# Reading a nanobody interface one mutation at a time

The target is a DUF2642 domain-containing protein from Hymenobacteraceae, and the sequence shown may be one domain of it.

Target: MGKRQRRFFQPQIEQEVHQLLGHTIQLVHRQGYMVTGTLQAVQDGVLFVKDGRRHVHPLPLLDVEEIVLDLASDY

Starting nanobody, numbered sequentially along the chain: QVQLVESGGGLVQPGGSLRLSCAASRSLDDFLFVGWYRQAPGKERESVASHPRGYPTKYADSVKGRFTISRDNAKNTVYLQMNSLKPEDTAVYYCTTVDEDIDGPSWGQGTQVTVSS

A model of the two together, with the target as the first chain:
Amino acid sequence: MGKRQRRFFQPQIEQEVHQLLGHTIQLVHRQGYMVTGTLQAVQDGVLFVKDGRRHVHPLPLLDVEEIVLDLASDY
Amino acid sequence: QVQLVESGGGLVQPGGSLRLSCAASRSLDDFLFVGWYRQAPGKERESVASHPRGYPTKYADSVKGRFTISRDNAKNTVYLQMNSLKPEDTAVYYCTTVDEDIDGPSWGQGTQVTVSS
């Protein structure tokens, strides 16, 4: 079953990332790799994303090309 | 749980200096981020100085050359040296950290800095 997704690109990421706190997101790094996890904190242009192994990754916002938010519905 | 206690705020004249301290309840080496934010009345909280682990220290443009973040790991204390203070620096200053084991950032209670004639 497909899920609703909302995609964010720069400069929208810089303007709106605080709204994503506490959400599970996928982040596409400018070098092409992805990080999936919960956005745990945003501090001074750095995103802190907790992955499925409970590790927290500091990721500079300027290095993020795209964020995908899964808007899952519970039924 | 991380406890952060700020101190060193006060009333100072324009051009003056203050050093803020932030005592942490655990080793500074446990933090992925340490920083200082400030909030003036009626304004949003804004970053002043920050040091994310593995990245260079950053300062807000409005404080570059005047403010310096530093630390003393033996005392588990982060400092903000503030020189050449201006009335627009008047705010409550907050120490903040990010830690791998705690959801979201940790914040202290804040310390008031007032720059006035």

The structures and binding effects described here are all computed from models, and no experiment has tested them.

## First positions in CDR2 and CDR3

What happens if a small CDR2 side chain becomes a long, charged one? The mutation is S50R, made on the starting design, which serves as the first template. The model finds no settled placement for this template on the target, so S50 has no dependable contacts to lose. With arginine there, predicted affinity decreases, and the template stays as it was. R50 has no reliable placement either, so contacts cannot explain the drop.

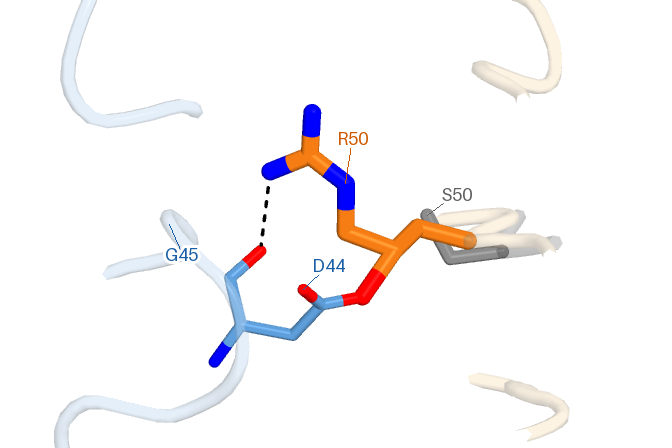
S50R in close-up, with the old binder laid onto the new pose: old side chain gray, new one orange, and target residues D44 and G45 blue. Only one of the repeated predictions is pictured each time, with dashes for its possible hydrogen bonds; some don't hold up in repeat predictions, and the text doesn't count them.

Further along CDR2 sits T57, also without a dependable contact. Does it matter if this polar residue becomes the greasier isoleucine, T57I? Computed binding goes up, and T57I is carried into the template. The model now settles on a way for the nanobody to sit against the target, yet I57 itself has no lasting contact there. The gain is therefore not explained by anything I57 touches.

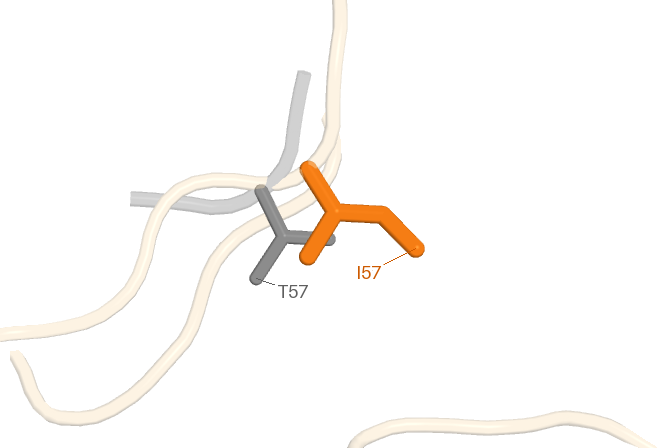
Close-up of T57I, with no target residue near enough to be drawn.

Now to CDR3, where D101 has no steady contact with the target in the new template. Can a residue that touches nothing be exchanged freely, as in D101P? The proline design scores below the template, which is kept. The model loses its settled placement, leaving no contacts to compare. Proline restricts the backbone more than aspartate does, so a change in the loop's shape may be the reason.

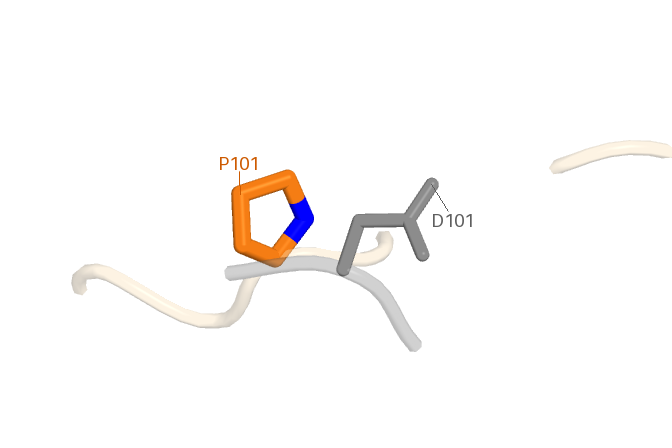
Close-up of D101P, with no target residue near enough to be drawn.

## CDR2 and CDR1 against the target's hydrophobic residues

In the template, the binder's Y55 in CDR2 lies against the target's P58 and P60, and its side chain hydrogen-bonds to the backbone of P58. Would a larger aromatic ring serve as well, as in Y55W? Predicted affinity falls steeply, and Y55 is retained. W55 comes with no trustworthy pose. Tryptophan is still aromatic, so losing aromaticity cannot be the reason, and the contacts do not reveal another.

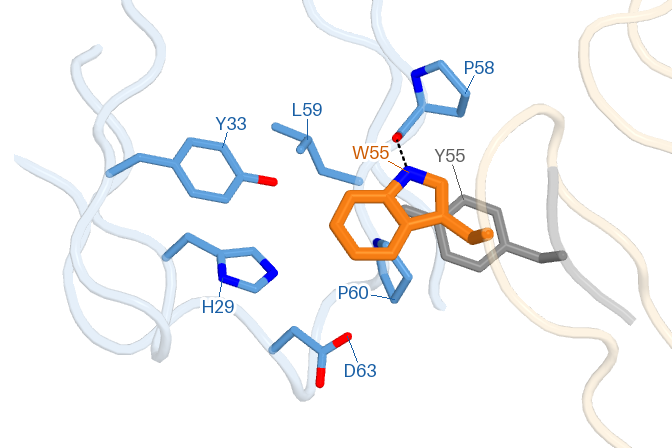
Close-up of Y55W beside target residues P58, L59 and P60.

What if the same tyrosine becomes a charged residue while a CDR1 neighbor changes too? L32Y/Y55R alters Y55, with the contacts just described, and L32, which rests on the target's F48 and V56. This design scores far below the template, which does not change. Neither new residue has a placement to trust. Both mutations put more polar groups where the binder had met hydrophobic target residues, which may contribute, but the pair cannot show which one does the harm.

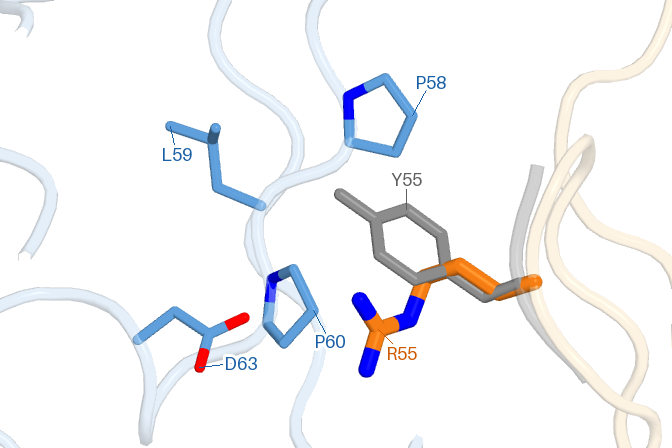
Close-up of Y55R, with the variant laid onto the earlier design's pose, near target residues P58, L59 and P60.

## Around Q43 and D44

F33 in CDR1 reaches three target residues: Q43, D44 and F48. How much of that large aromatic side chain is needed? F33S cuts it down to a small polar one. Computed binding drops sharply, and F33 stays in the template. The model can no longer place the nanobody with confidence. Serine is probably too small to fill the space the phenyl ring held.

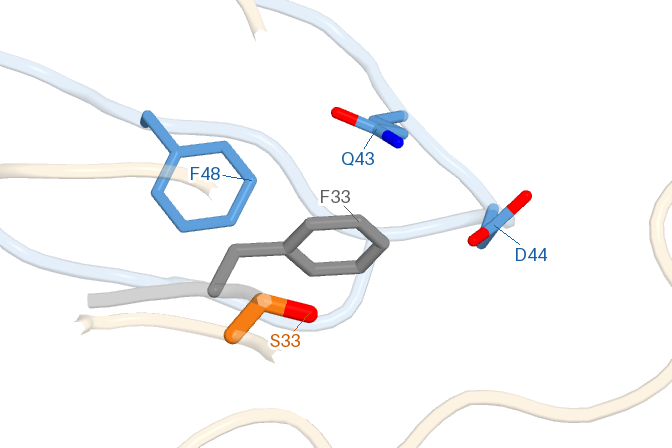
Close-up of F33S beside target residues Q43, D44 and F48.

The target's Q43 is also covered from CDR3, by P105. Since Q43 is polar, might a polar ring suit it better than proline, as in P105H? The histidine design comes out far below the template in predicted affinity, so P105 remains. No dependable pose survives in which to see what H105 would touch. Histidine is bulkier and more polar than proline, and either difference could be at fault.

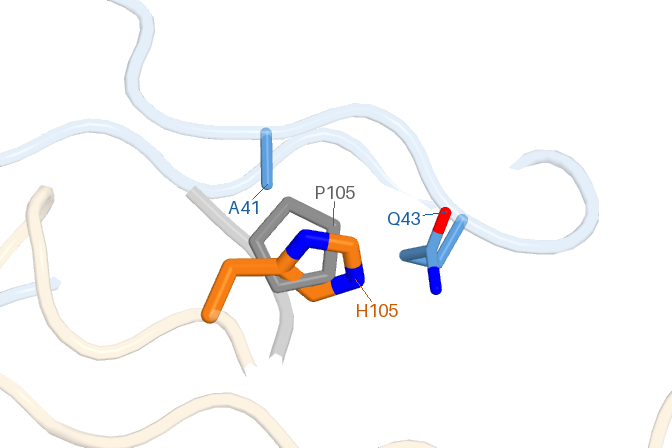
Close-up of P105H, with the variant laid onto the earlier design's pose, near target residues A41 and Q43.

Next comes a lysine in CDR2. The side chain of K58 hydrogen-bonds to the backbone of the target's D44. Could serine, which is also able to hydrogen-bond, take over in K58S? Scores land far below the template, which is left as it was, and the predicted placement is lost. Serine is much shorter and has no positive charge to set against the acidic D44, a likely reason for the loss.

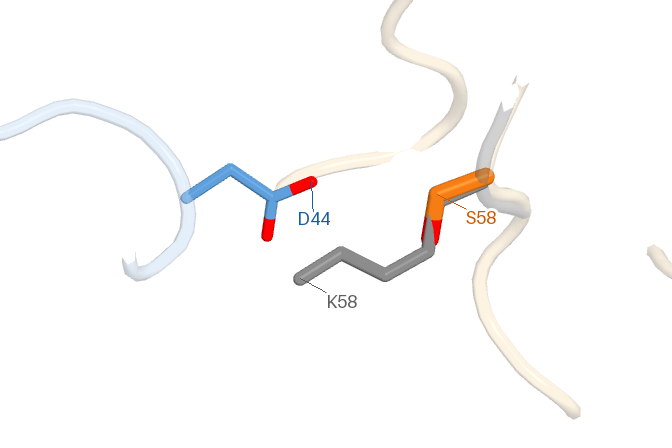
Close-up of K58S beside target residue D44, with the variant laid onto the earlier design's pose.

Now that the template has a defined interface, S50 can be seen touching D44, both by contact and by a hydrogen bond. E100 in CDR3 rests against the target's V56. What does S50R/E100I do, with arginine offered to an acidic residue and isoleucine to a hydrophobic one? On paper both pairings look sensible, but predicted affinity decreases by a large margin and neither mutation is kept. The model has no firm pose for R50 or I100. Arginine may simply be too big for the spot serine occupies, though the share owed to E100I cannot be separated out.

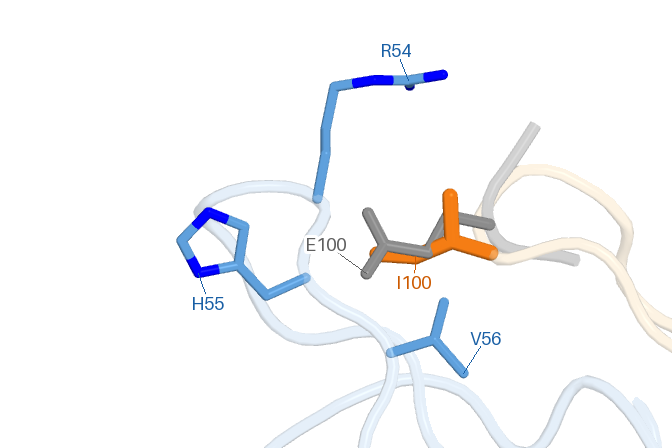
Close-up of E100I, with the variant laid onto the earlier design's pose, near target residues R54, H55 and V56.

Back at F33, still in contact with Q43, D44 and F48, is a hydrophobic side chain enough, or does the ring itself matter? F33L keeps the greasy character and gives up the aromatic ring. The result is again below the template, so phenylalanine holds its place. L33 has no confident placement. Taken with F33S, this suggests that the size or the aromaticity of phenylalanine counts here, and not its hydrophobicity alone.

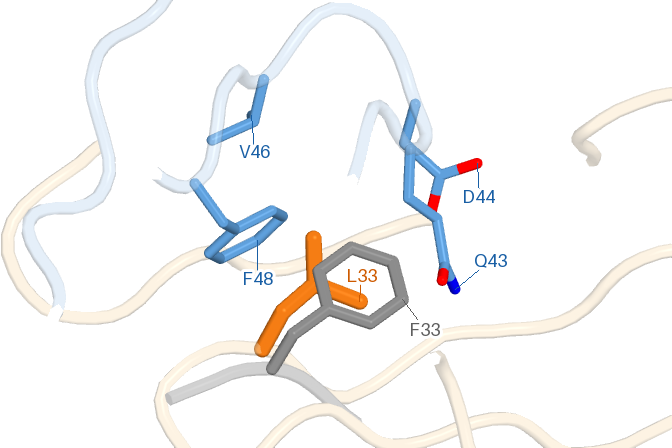
Close-up of F33L beside target residues Q43, D44, V46 and F48.

## Around K50 and V46

D103 in CDR3 forms a salt bridge with the target's K50 and also lies against Q40. What is the charge worth? D103Q gives a similar side chain, slightly larger and neutral. Computed binding goes down, and D103 is retained. This time the pose holds: Q103 still rests on Q40, but the salt bridge is gone. Losing that pairing of opposite charges is the likeliest reason.

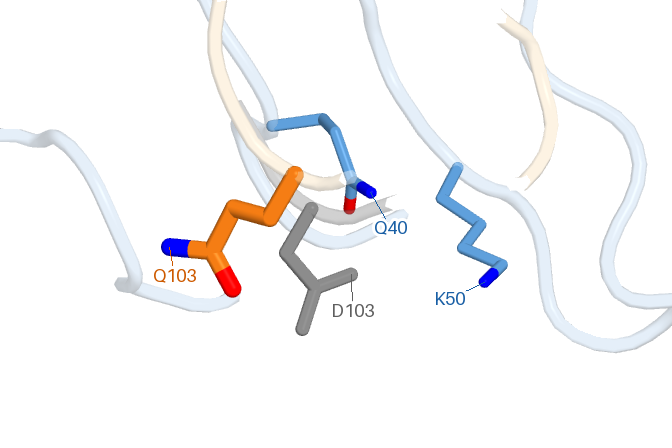
Close-up of D103Q beside target residues Q40 and K50.

In CDR2, P52 meets a single target residue, V46. Would another compact hydrophobic residue do more in its place, as in P52V? Predicted affinity increases, and P52V joins T57I in the template. V52 keeps V46 and adds F48 and P58. The wider contact between hydrophobic side chains probably accounts for the gain.

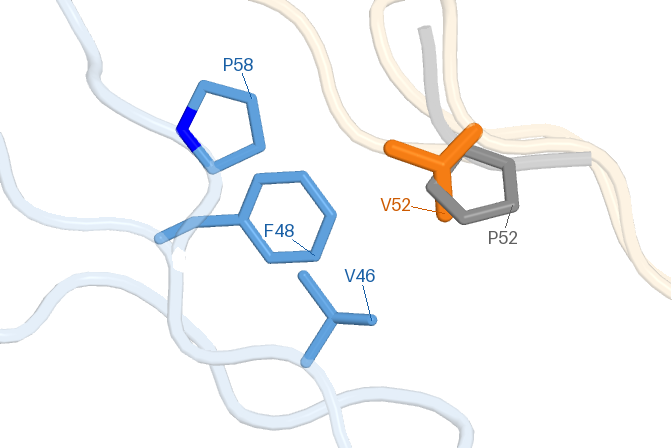
Close-up of P52V beside target residues V46, F48 and P58.

With V52 in place, Y55 touches only P60 of the target, and its hydrogen bond to P58 no longer appears. Does tryptophan fare any differently in this setting? Y55W/I102V tries it together with a small trim in CDR3, at a residue with no steady target contact. The design scores above the template, and both mutations are carried forward alongside T57I and P52V. W55 now spreads over V46, P58, L59 and P60. K58 gains a salt bridge with D44, V52 lets go of F48, and V102 still touches nothing lasting. The broad aromatic surface of W55 is a plausible source of the gain, but I102V may have a part in it.

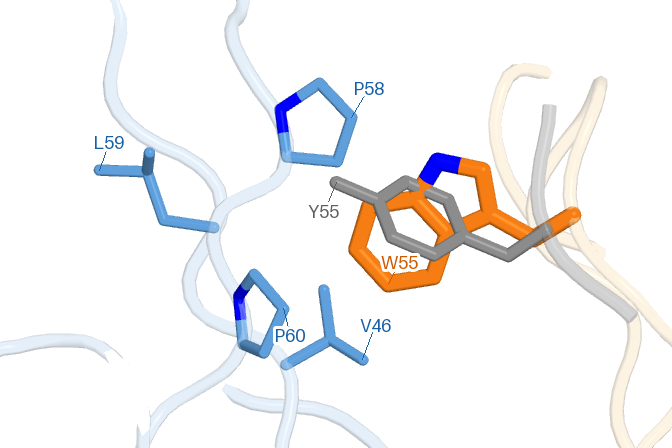
Close-up of Y55W beside target residues V46, P58, L59 and P60.

## CDR1 and CDR3 beside the contacts

Neither D30 in CDR1 nor D101 in CDR3 has a steady contact with the target. Can both acidic residues be replaced at once, as in D30T/D101P? Predicted affinity falls by a wide margin, and the template is unchanged. T30 and P101 make no lasting contacts themselves, and the differences lie elsewhere: W55 loses L59, and the backbone of G104 loses its hydrogen bond to the target's Q40. Because G104 is close to D101 in the chain, proline may be disturbing the loop, but this pair alone cannot settle it.

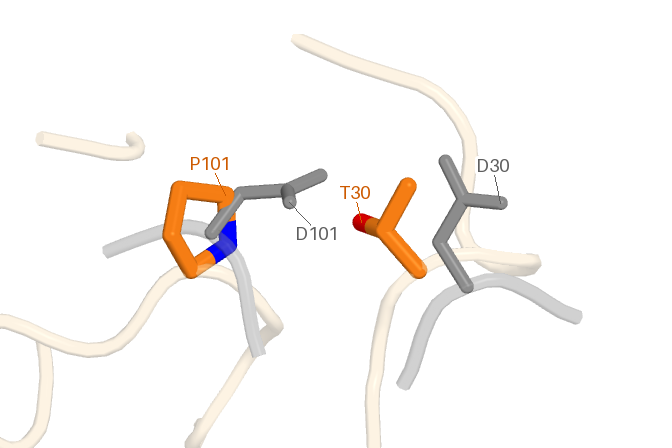
Close-up of D30T/D101P, with no target residue near enough to be drawn.

L32 now rests on the target's V56, and P105 on A41 and Q43. Would a larger hydrophobic residue and a flexible polar one keep those contacts, as in L32F/P105Q? The design scores far below the template, so L32 and P105 stay. The model gives no reliable pose for either new residue. Glutamine, like the histidine tried earlier at P105, is larger and more polar than proline, which may be part of the trouble. What L32F adds remains unknown.

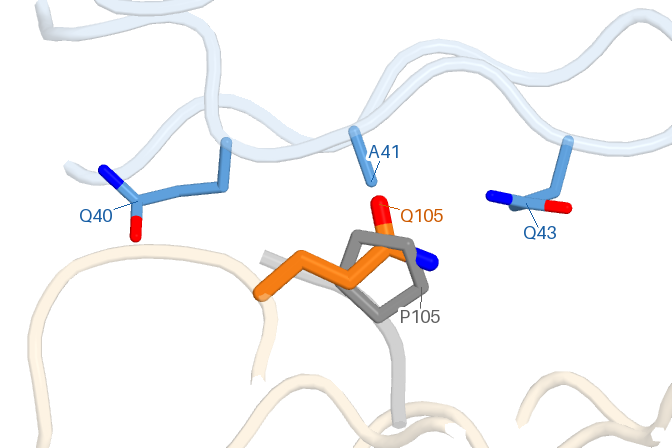
Close-up of P105Q beside target residues Q40, A41 and Q43.

F31 is another CDR1 residue without a steady target contact. What follows when it becomes methionine and D101 becomes proline, as F31M/D101P? Computed binding again goes down by a large amount, and neither mutation is adopted. M31 and P101 touch nothing dependable, while the G104 backbone hydrogen bond to Q40 disappears once more. The loss recurs with D101P, but F31M could still contribute.

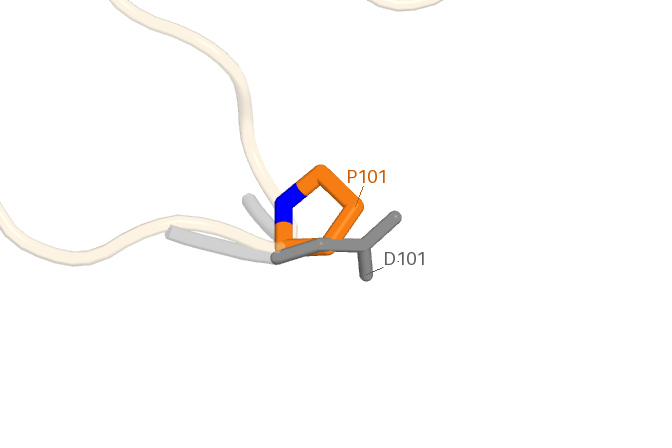
Close-up of D101P from the F31M/D101P design, with no target residue near enough to be drawn.

So what does D101P do on its own in this template, where D101 still has no steady contact? Its predicted affinity is far lower, and D101 is kept. P101 makes no lasting contact, and the hydrogen bond from G104 to Q40 is lost here as well. The single mutation is thus enough for a large predicted drop. The likely reason is indirect: proline limits how the backbone can bend, and the loop may no longer present G104 properly.

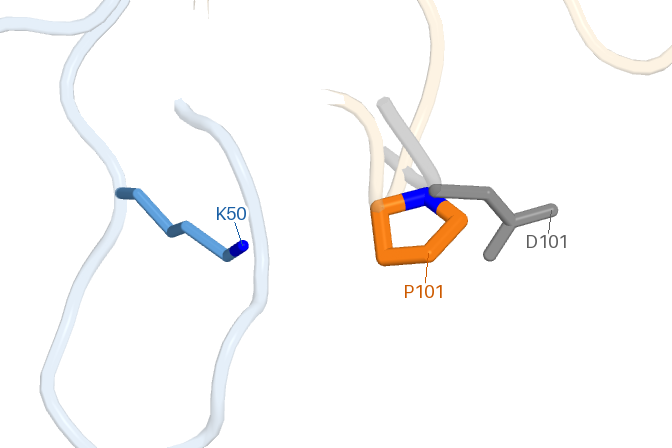
Close-up of D101P beside target residue K50.

## The whole interface

The best design overall carries T57I, P52V, Y55W and I102V, and its computed binding is far above that of the starting nanobody.

Final design: QVQLVESGGGLVQPGGSLRLSCAASRSLDDFLFVGWYRQAPGKERESVASHVRGWPIKYADSVKGRFTISRDNAKNTVYLQMNSLKPEDTAVYYCTTVDEDVDGPSWGQGTQVTVSS

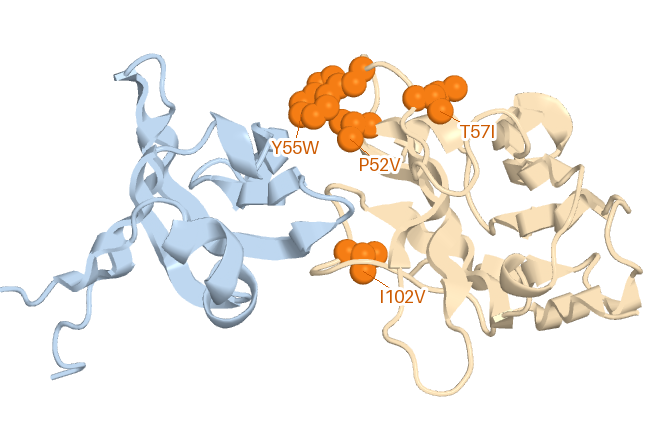
The whole final complex, with the target pale blue, the binder pale orange and the side chains that differ from the start shown as orange spheres.

## What this target wants from a binder

The predictions favor a binder that covers the target's hydrophobic residues and also answers its charged ones. In CDR2, a compact hydrophobic residue at position 52 suits V46 and P58, and a broad aromatic one at 55 suits V46, P58, L59 and P60. Tryptophan at 55 is favored only alongside V52 and I102V, having scored poorly without them, so its value depends on its surroundings.

Around the target's D44, the predictions favor a long, positively charged side chain at 58 and a small one at 50. At 33 they favor phenylalanine, since both serine and leucine score lower. Y37 and S47 also hydrogen-bond to D44 in the final model, although neither was varied.

In CDR3, an acidic residue at 103 pairs with the target's K50, and proline at 105 covers A41 and Q43. The larger polar residues tried at 105 are best avoided. L32 and E100 both meet V56, but they were changed only together with other residues, so their own importance is uncertain.

Residues that touch nothing still deserve care. Proline at 101 is disfavored every time it appears, and T57I helps without any lasting contact of its own. A loop residue may matter for how it lets its neighbors meet the target, even when it never does so itself.